Interviewer: The target is a nucleotidyltransferase domain-containing protein from a Deltaproteobacteria bacterium.

Target sequence: MSLTAQEQKAVQAFKESLQKYCGKNLMELRLFGSRARGEGHEESDVDILVLLQNASSKDRNFIYGLPADIFLEYEINVSPLVMSQEKFQELKDRERLLAKEIERDGVKL

Starting minibinder: QEEKIERFLRVQFYRAKRYKRYLGDDDDDAYFIFNALIETLKKYFPGLDVKAARKIFEEVIFSQ

Co-folded model of the target and the binder:
Amino acid sequence: MSLTAQEQKAVQAFKESLQKYCGKNLMELRLFGSRARGEGHEESDVDILVLLQNASSKDRNFIYGLPADIFLEYEINVSPLVMSQEKFQELKDRERLLAKEIERDGVKL
Amino acid sequence: QEEKIERFLRVQFYRAKRYKRYLGDDDDDAYFIFNALIETLKKYFPGLDVKAARKIFEEVIFSQ
Repeated sequence: MSLTAQEQKAVQAFKESLQKYCGKNLMELRLFGSRARGEGHEESDVDILVLLQNASSKDRNFIYGLPADIFLEYEINVSPLVMSQEKFQELKDRERLLAKEIERDGVKL
Repeated sequence: QEEKIERFLRVQFYRAKRYKRYLGDDDDDAYFIFNALIETLKKYFPGLDVKAARKIFEEVIFSQ
């Protein structure tokens, strides 16, 4: 995992906003992609898996809009991938490449 | 500021396109992401040029 100090602040703010808005619906946040592998560079995005109990339109709308708030404050690009825990388990059961990558490299936030 | 916002949007739209390829069949996420980002940006920039943003979205989503 290779996050700069500014990226760590942006990720913490993202996490805190999700915890506040989604409450019990938020099951897990997991860093994945190049940053989780320690391969990122300064222009790389911060990929975050957001697992929800229910992928409601209300919570998805909030989560997918939140990167704009984070960018305007921190100038960091956070890229959420939002799905239910059930959907993620389905992708894992089907051995989909993305789910394998996240299980291999992912870092719990 | 306008150039930073355009670059930000391109990053988010390219990511949405990539995730759609990985997840398969739900194209609602790309349009859903567009609408969510625009809705949030308008809180900061009520005069945001939504037509220009949609043009960027369509360039990214429908490109090879």

Designer: All structures and binding effects here are a model's predictions, presumably reasonable but not measured.

Interviewer: Would you expect F8→R + F32→M + Y44→W in the binder to destabilise the complex?

Designer: Yes, probably severely. M32 retains the old contacts and W44 still hydrogen-bonds to target D69, but R8 leaves target P67 and A68, which the phenylalanine covered. A charged side chain may suit that nonpolar patch poorly.

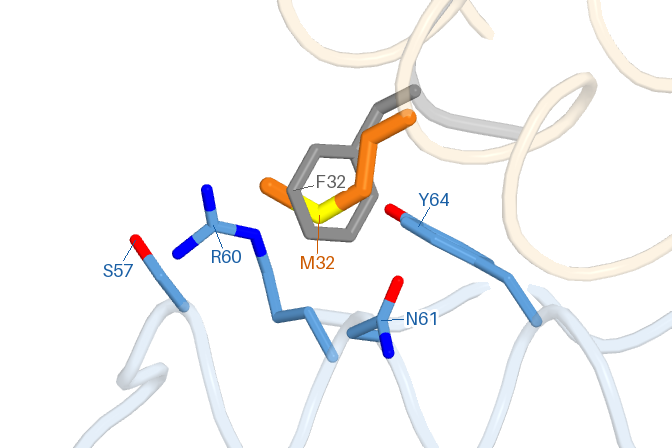
F32→M beside target S57, R60, N61 and Y64, with the old side chain gray, the new orange and target residues blue. In every panel, a dashed line is a polar contact in that particular model; only those that persist from model to model count as bonds in the text.

Interviewer: Does F32→S + I33→W + T40→E leave binding unchanged?

Designer: No, predicted binding goes down. W33 still lies against target Y64, but little S32 cannot cover the helix as phenylalanine does. E40 loses threonine's hydrogen bond to the target's G65 backbone and brings negative charge near target D69, which may repel it.

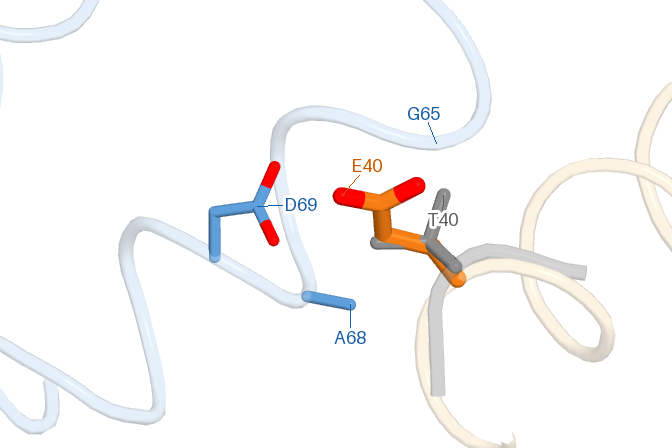
T40→E with target G65, A68 and D69.

Interviewer: Rate Y19→W + I33→Y + E39→M for binding.

Designer: Harmful, most likely. W19 still rests on target F32 and L81, but without tyrosine's hydroxyl it loses hydrogen bonds to target D47 and the S79 backbone. M39 gives up the bond to target N61, while Y33 preserves its contact. The polar losses may be the cost.

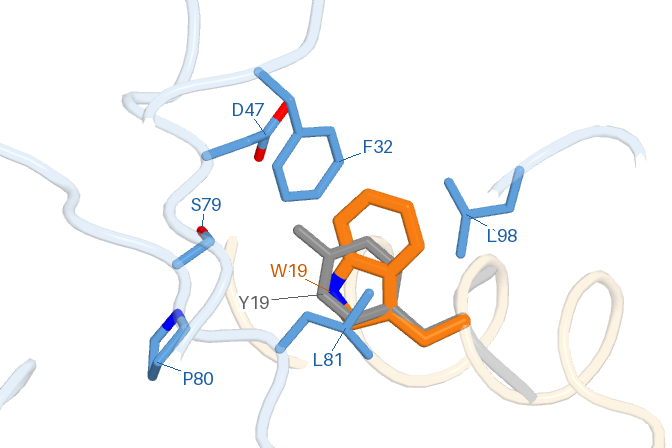
Y19→W with target F32, D47, S79, L81 and L98.

Interviewer: Would Y22→I + L37→V + E39→I destabilise the complex?

Designer: Yes, that is the prediction. I22 still meets target L98, and position 37 only grazes the target either way. The clearest loss is the hydrogen bond to target N61, which isoleucine cannot make, though the three effects cannot be separated.

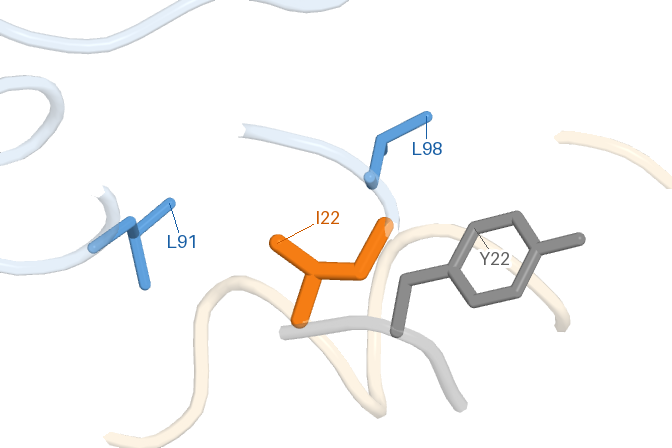
Y22→I with target L91 and L98.

Interviewer: Does binding stay the same with Y19→F + Y22→I + L37→Q?

Designer: No, it is predicted to fall sharply. F19 keeps its ring against target F32 and L81 but loses both hydrogen bonds. I22 and Q37 change few contacts, although a polar residue at 37 might disturb the binder's own packing.

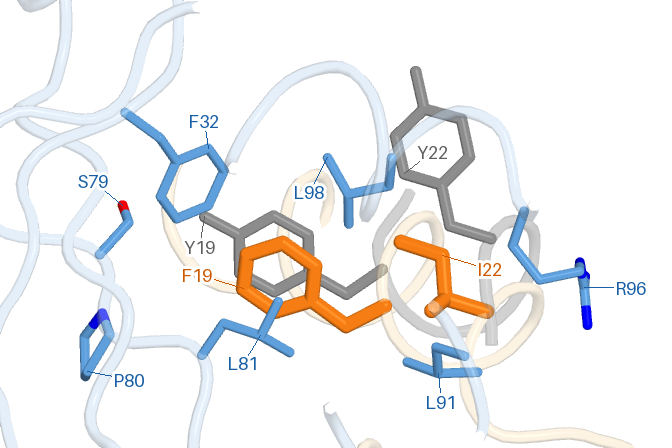
Y19→F and Y22→I with target F32, S79, L81 and L98.

Interviewer: How do you rate Y19→I + Y22→W + F45→H?

Designer: Probably harmful. I19 retains only target L81, and H45 largely withdraws from target L72. The bigger W22 spreads onto target F32 and L81, apparently without making up for those losses.

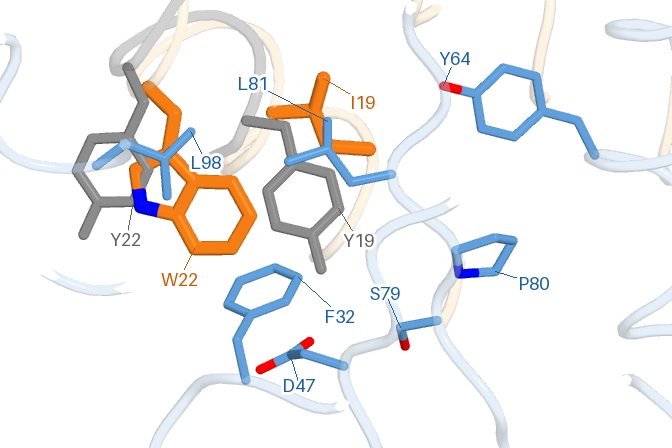
Y19→I and Y22→W with target F32, D47, L81 and L98.

Interviewer: Would you expect K4→E + L23→P + Y44→A to destabilise the complex?

Designer: Yes, likely by a lot. E4 replaces a salt bridge to target E75 with a like-charge encounter. A44 cannot hydrogen-bond to target D69 and hardly reaches L72, while P23 shifts from target L91 to R96. Any of these could contribute.

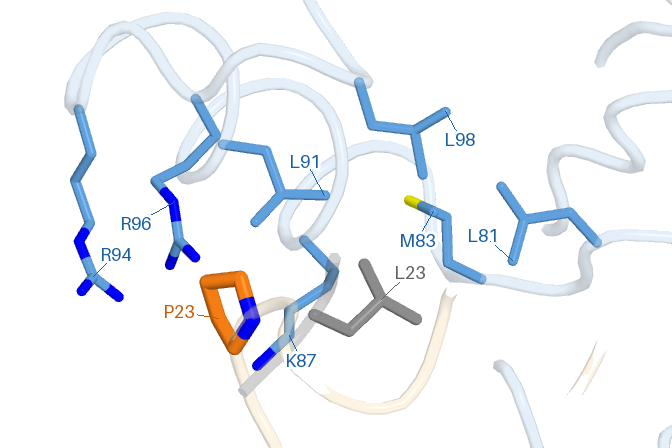
L23→P with target L91 and R96.

Interviewer: Does R15→K + R21→K + D25→L leave binding unchanged?

Designer: No, predicted binding goes up, and this candidate becomes the parent sequence. K15 preserves the salt bridges to target D45 and D47, and K21 makes no lasting contact. L25 brushes target L81, which binder L23 now also contacts, while binder Y19 trades its bond to target D47 for one to the P80 backbone. A less charged loop may suit this hydrophobic surface, but no mutation earns the credit alone.

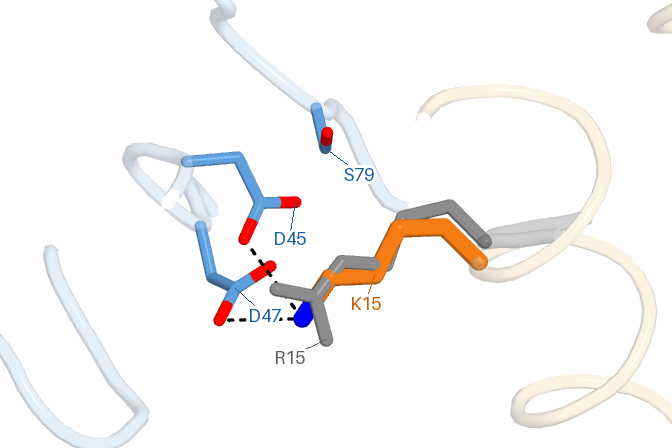
R15→K with target D45, D47 and S79.

Interviewer: Rate Y19→H + L23→G + F32→I against that parent sequence.

Designer: Neutral, most likely, so it is not adopted. H19 loses its backbone hydrogen bonds but stays on target L81 and L98. G23 sheds leucine's packing, and I32 keeps only target R60 and N61. Binder L25 settles onto target L81, perhaps compensating, though the contacts do not fully explain such tolerance.

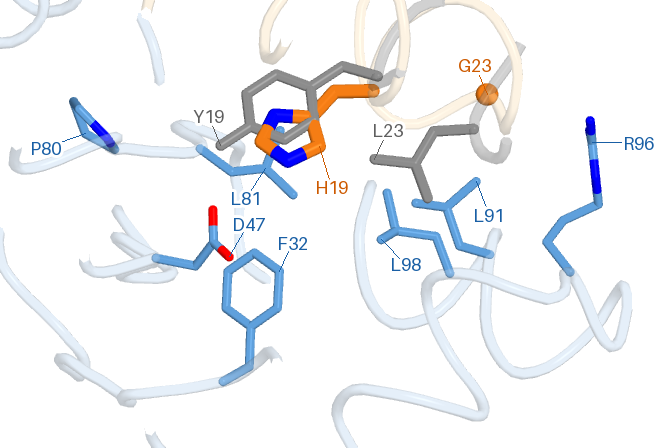
Y19→H and L23→G with target L81, L91 and L98.

Interviewer: Would Y19→E + L37→V + E39→D destabilise the complex?

Designer: Yes, probably greatly. E19 abandons the target's S79 and P80 backbone for a hydrogen bond to Y64, placing a charge beside hydrophobic L81, a plausible penalty. The shorter D39 no longer reaches target N61, and V37 remains marginal.

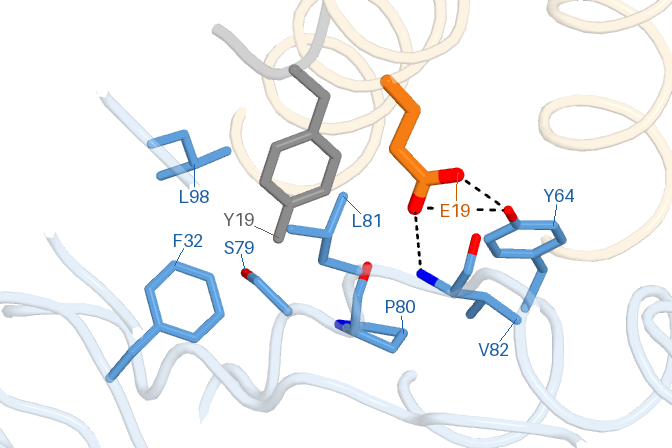
Y19→E with target Y64, S79, P80 and L81.

Interviewer: Is binding unchanged by F8→V + Q12→I + F32→G?

Designer: No, predicted binding drops steeply, and the binder cannot be placed reliably. The mutations remove the rings resting on target F71 and Y64, plus the amide that bonds to the target's V78 backbone. Both binder helices presumably lose support.

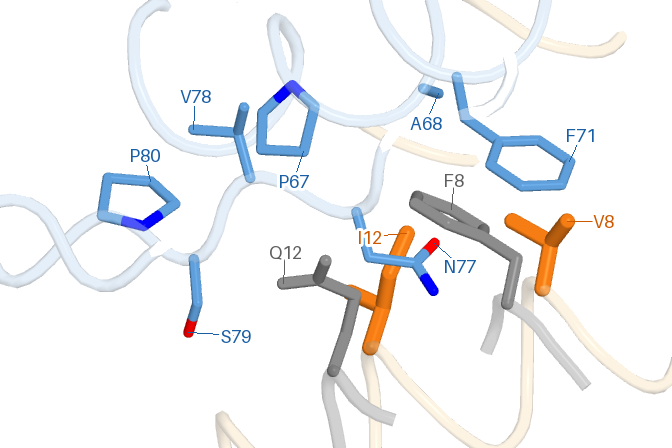
F8→V and Q12→I with target P67, A68, F71 and V78.

Interviewer: Rate L23→E + L37→R + E39→R.

Designer: Very harmful, most likely, and the binding position is too uncertain to describe new contacts. Charges replace two leucines, including the one against target L81, L91 and L98, and the partner of target N61 reverses charge. Burying those new charges could be costly.

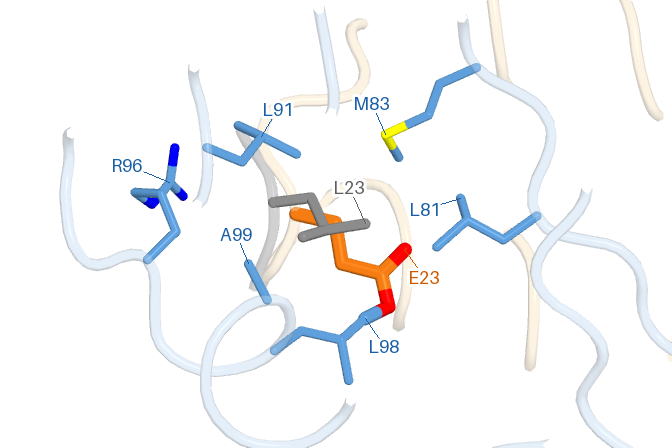
L23→E with target L81, L91 and L98.

Interviewer: Would you expect I5→V + K15→I + T40→I to destabilise the complex?

Designer: Yes, it is likely destabilised. V5 slips off target F71, and I40 loses the hydrogen bond to target G65. I15 cannot form salt bridges with target D45 and D47. Binder R18 takes over both, but seemingly that does not offset everything.

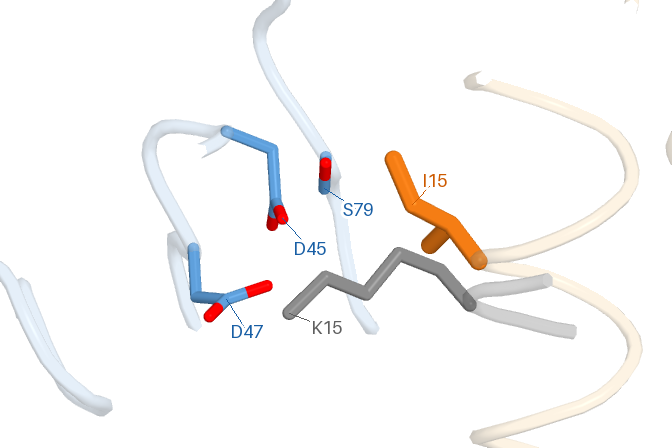
K15→I with target D45, D47 and S79.

Interviewer: Does I5→V + I33→Y + T40→N leave binding unchanged?

Designer: Yes, about unchanged in the prediction, so the parent sequence stays. V5 loosens from target F71, and Y33 holds on to target Y64. N40 keeps the bond to the target's G65 backbone and adds one to D69, suggesting that a small, neutral polar group fits here.

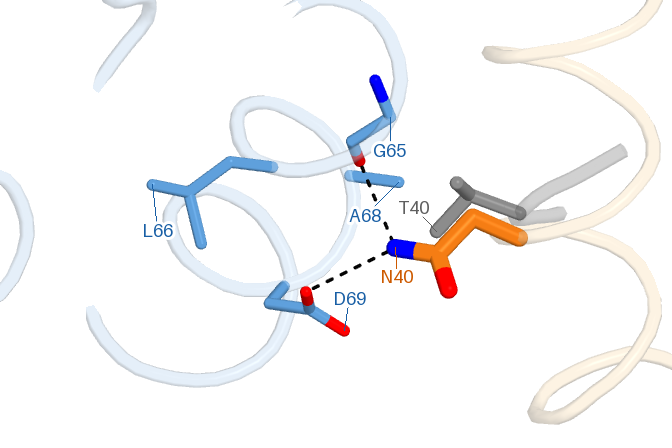
T40→N with target G65, A68 and D69.

Interviewer: What is your rating of I5→Y + Y22→W + T40→I?

Designer: Strongly harmful, most likely. Y5 only skims target F71, while W22 stays on target L98 and gains a backbone hydrogen bond to R96. I40 again packs without a hydrogen bond. That may contribute, but the contacts hardly explain so large a drop.

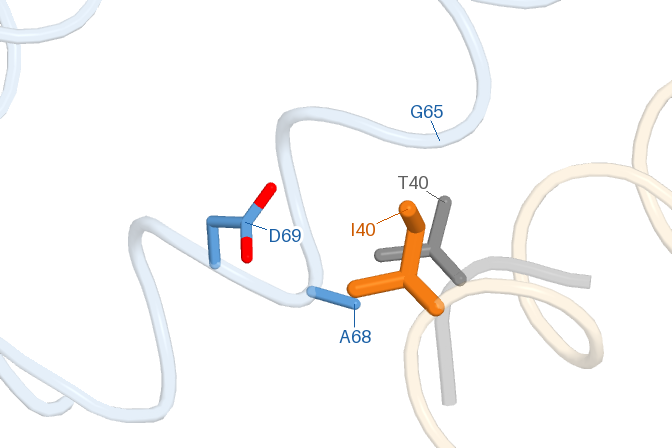
T40→I with target G65, A68 and D69.

Interviewer: Would Q12→Y + L23→F + L41→Y destabilise the complex?

Designer: Yes, it is expected to be much less stable. F23 adds target M83 and Y41 adds target L72, but Y12 swaps the target's V78 backbone for that of Y64 and lies against P67 and P80. Despite the extra contacts, three bulky rings may fit poorly.

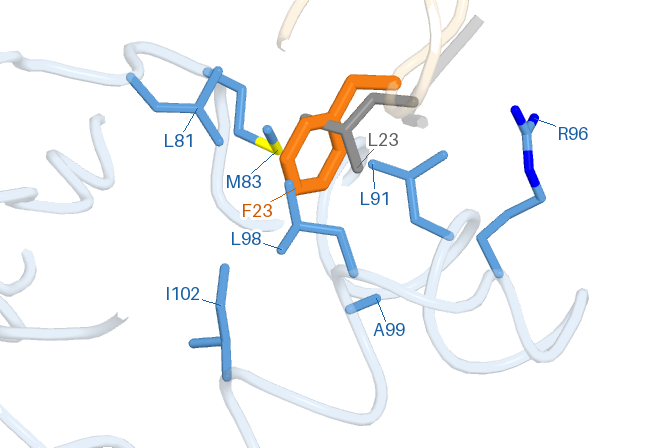
L23→F with target L81, M83, L91 and L98.

Interviewer: Does binding hold steady with I33→F + L37→F + E39→Q?

Designer: No, the predicted loss is large. F33 keeps target Y64, F37 gains nothing, and Q39 loses the bond to target N61. Binder D29 also loses its salt bridge to target R60, so the added bulk may be shifting the second helix.

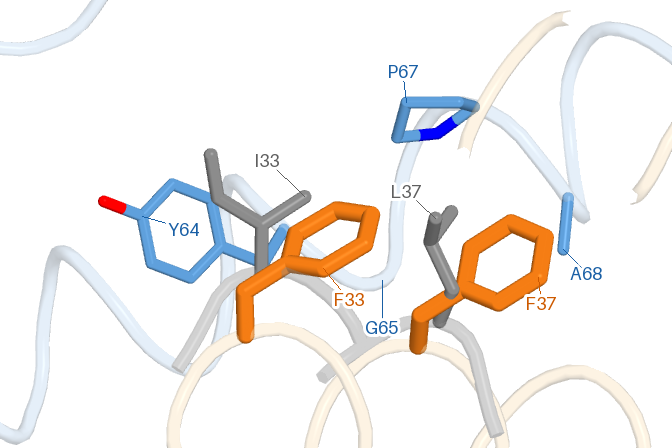
I33→F and L37→F with target Y64, G65, P67 and A68.

Interviewer: Rate L23→G + D27→L + Y44→H.

Designer: Beneficial, most likely, and the mutations are kept. H44 preserves tyrosine's hydrogen bond to target D69 and its packing on L72. G23 gives up hydrophobic contacts, L27 has no stable partner, and binder Y19 regains target F32 and D47. Glycine may relax the loop, and losing an aspartate may help near an acidic surface, but neither is isolated.

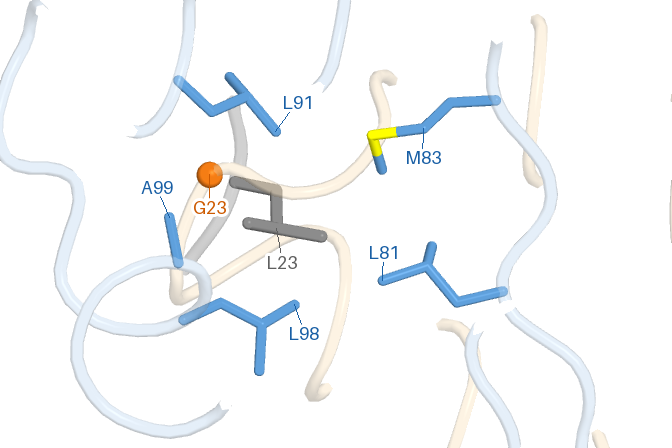
L23→G with target L81, L91 and L98.

Interviewer: Which design comes out best, and what does this target want?

Designer: That candidate does, carrying R15→K + R21→K + L23→G + D25→L + D27→L + Y44→H. It has a confidently modelled interface and is predicted to bind far better than the start.

Final sequence: QEEKIERFLRVQFYKAKRYKKYGGLDLDDAYFIFNALIETLKKHFPGLDVKAARKIFEEVIFSQ

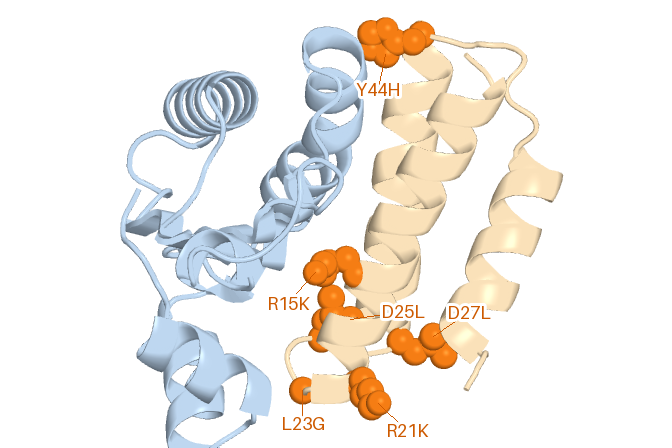
The whole final complex, with the target pale blue, the binder pale orange and side chains that differ from the start as orange spheres.

Designer: On the binder's first helix, the predictions favor positive charges at 4 and 15, facing target E75 and the D45/D47 pair. They favor phenylalanine at 8 over target P67, A68 and F71, and glutamine at 12 for the V78 backbone. Tyrosine at 19 combines packing on target L81 with hydrogen bonds, though histidine is tolerated in one combination, and Y22 covers target L98.

On the second helix, they favor sizeable hydrophobic residues at 32 and 33 near target Y64, leucine at 37, glutamate at 39 for target N61, and threonine or asparagine at 40. Position 44 suits a hydrogen-bonding ring such as histidine facing target D69, with binder F45 alongside on target L72. Glycine at 23 and leucines at 25 and 27 accompany the predicted gains.

The predictions disfavor acids at 4 and 40, charges on the hydrophobic patches, very small residues at 32 or 44, and several bulky additions at once. Because every candidate changes three residues, these preferences remain inferences.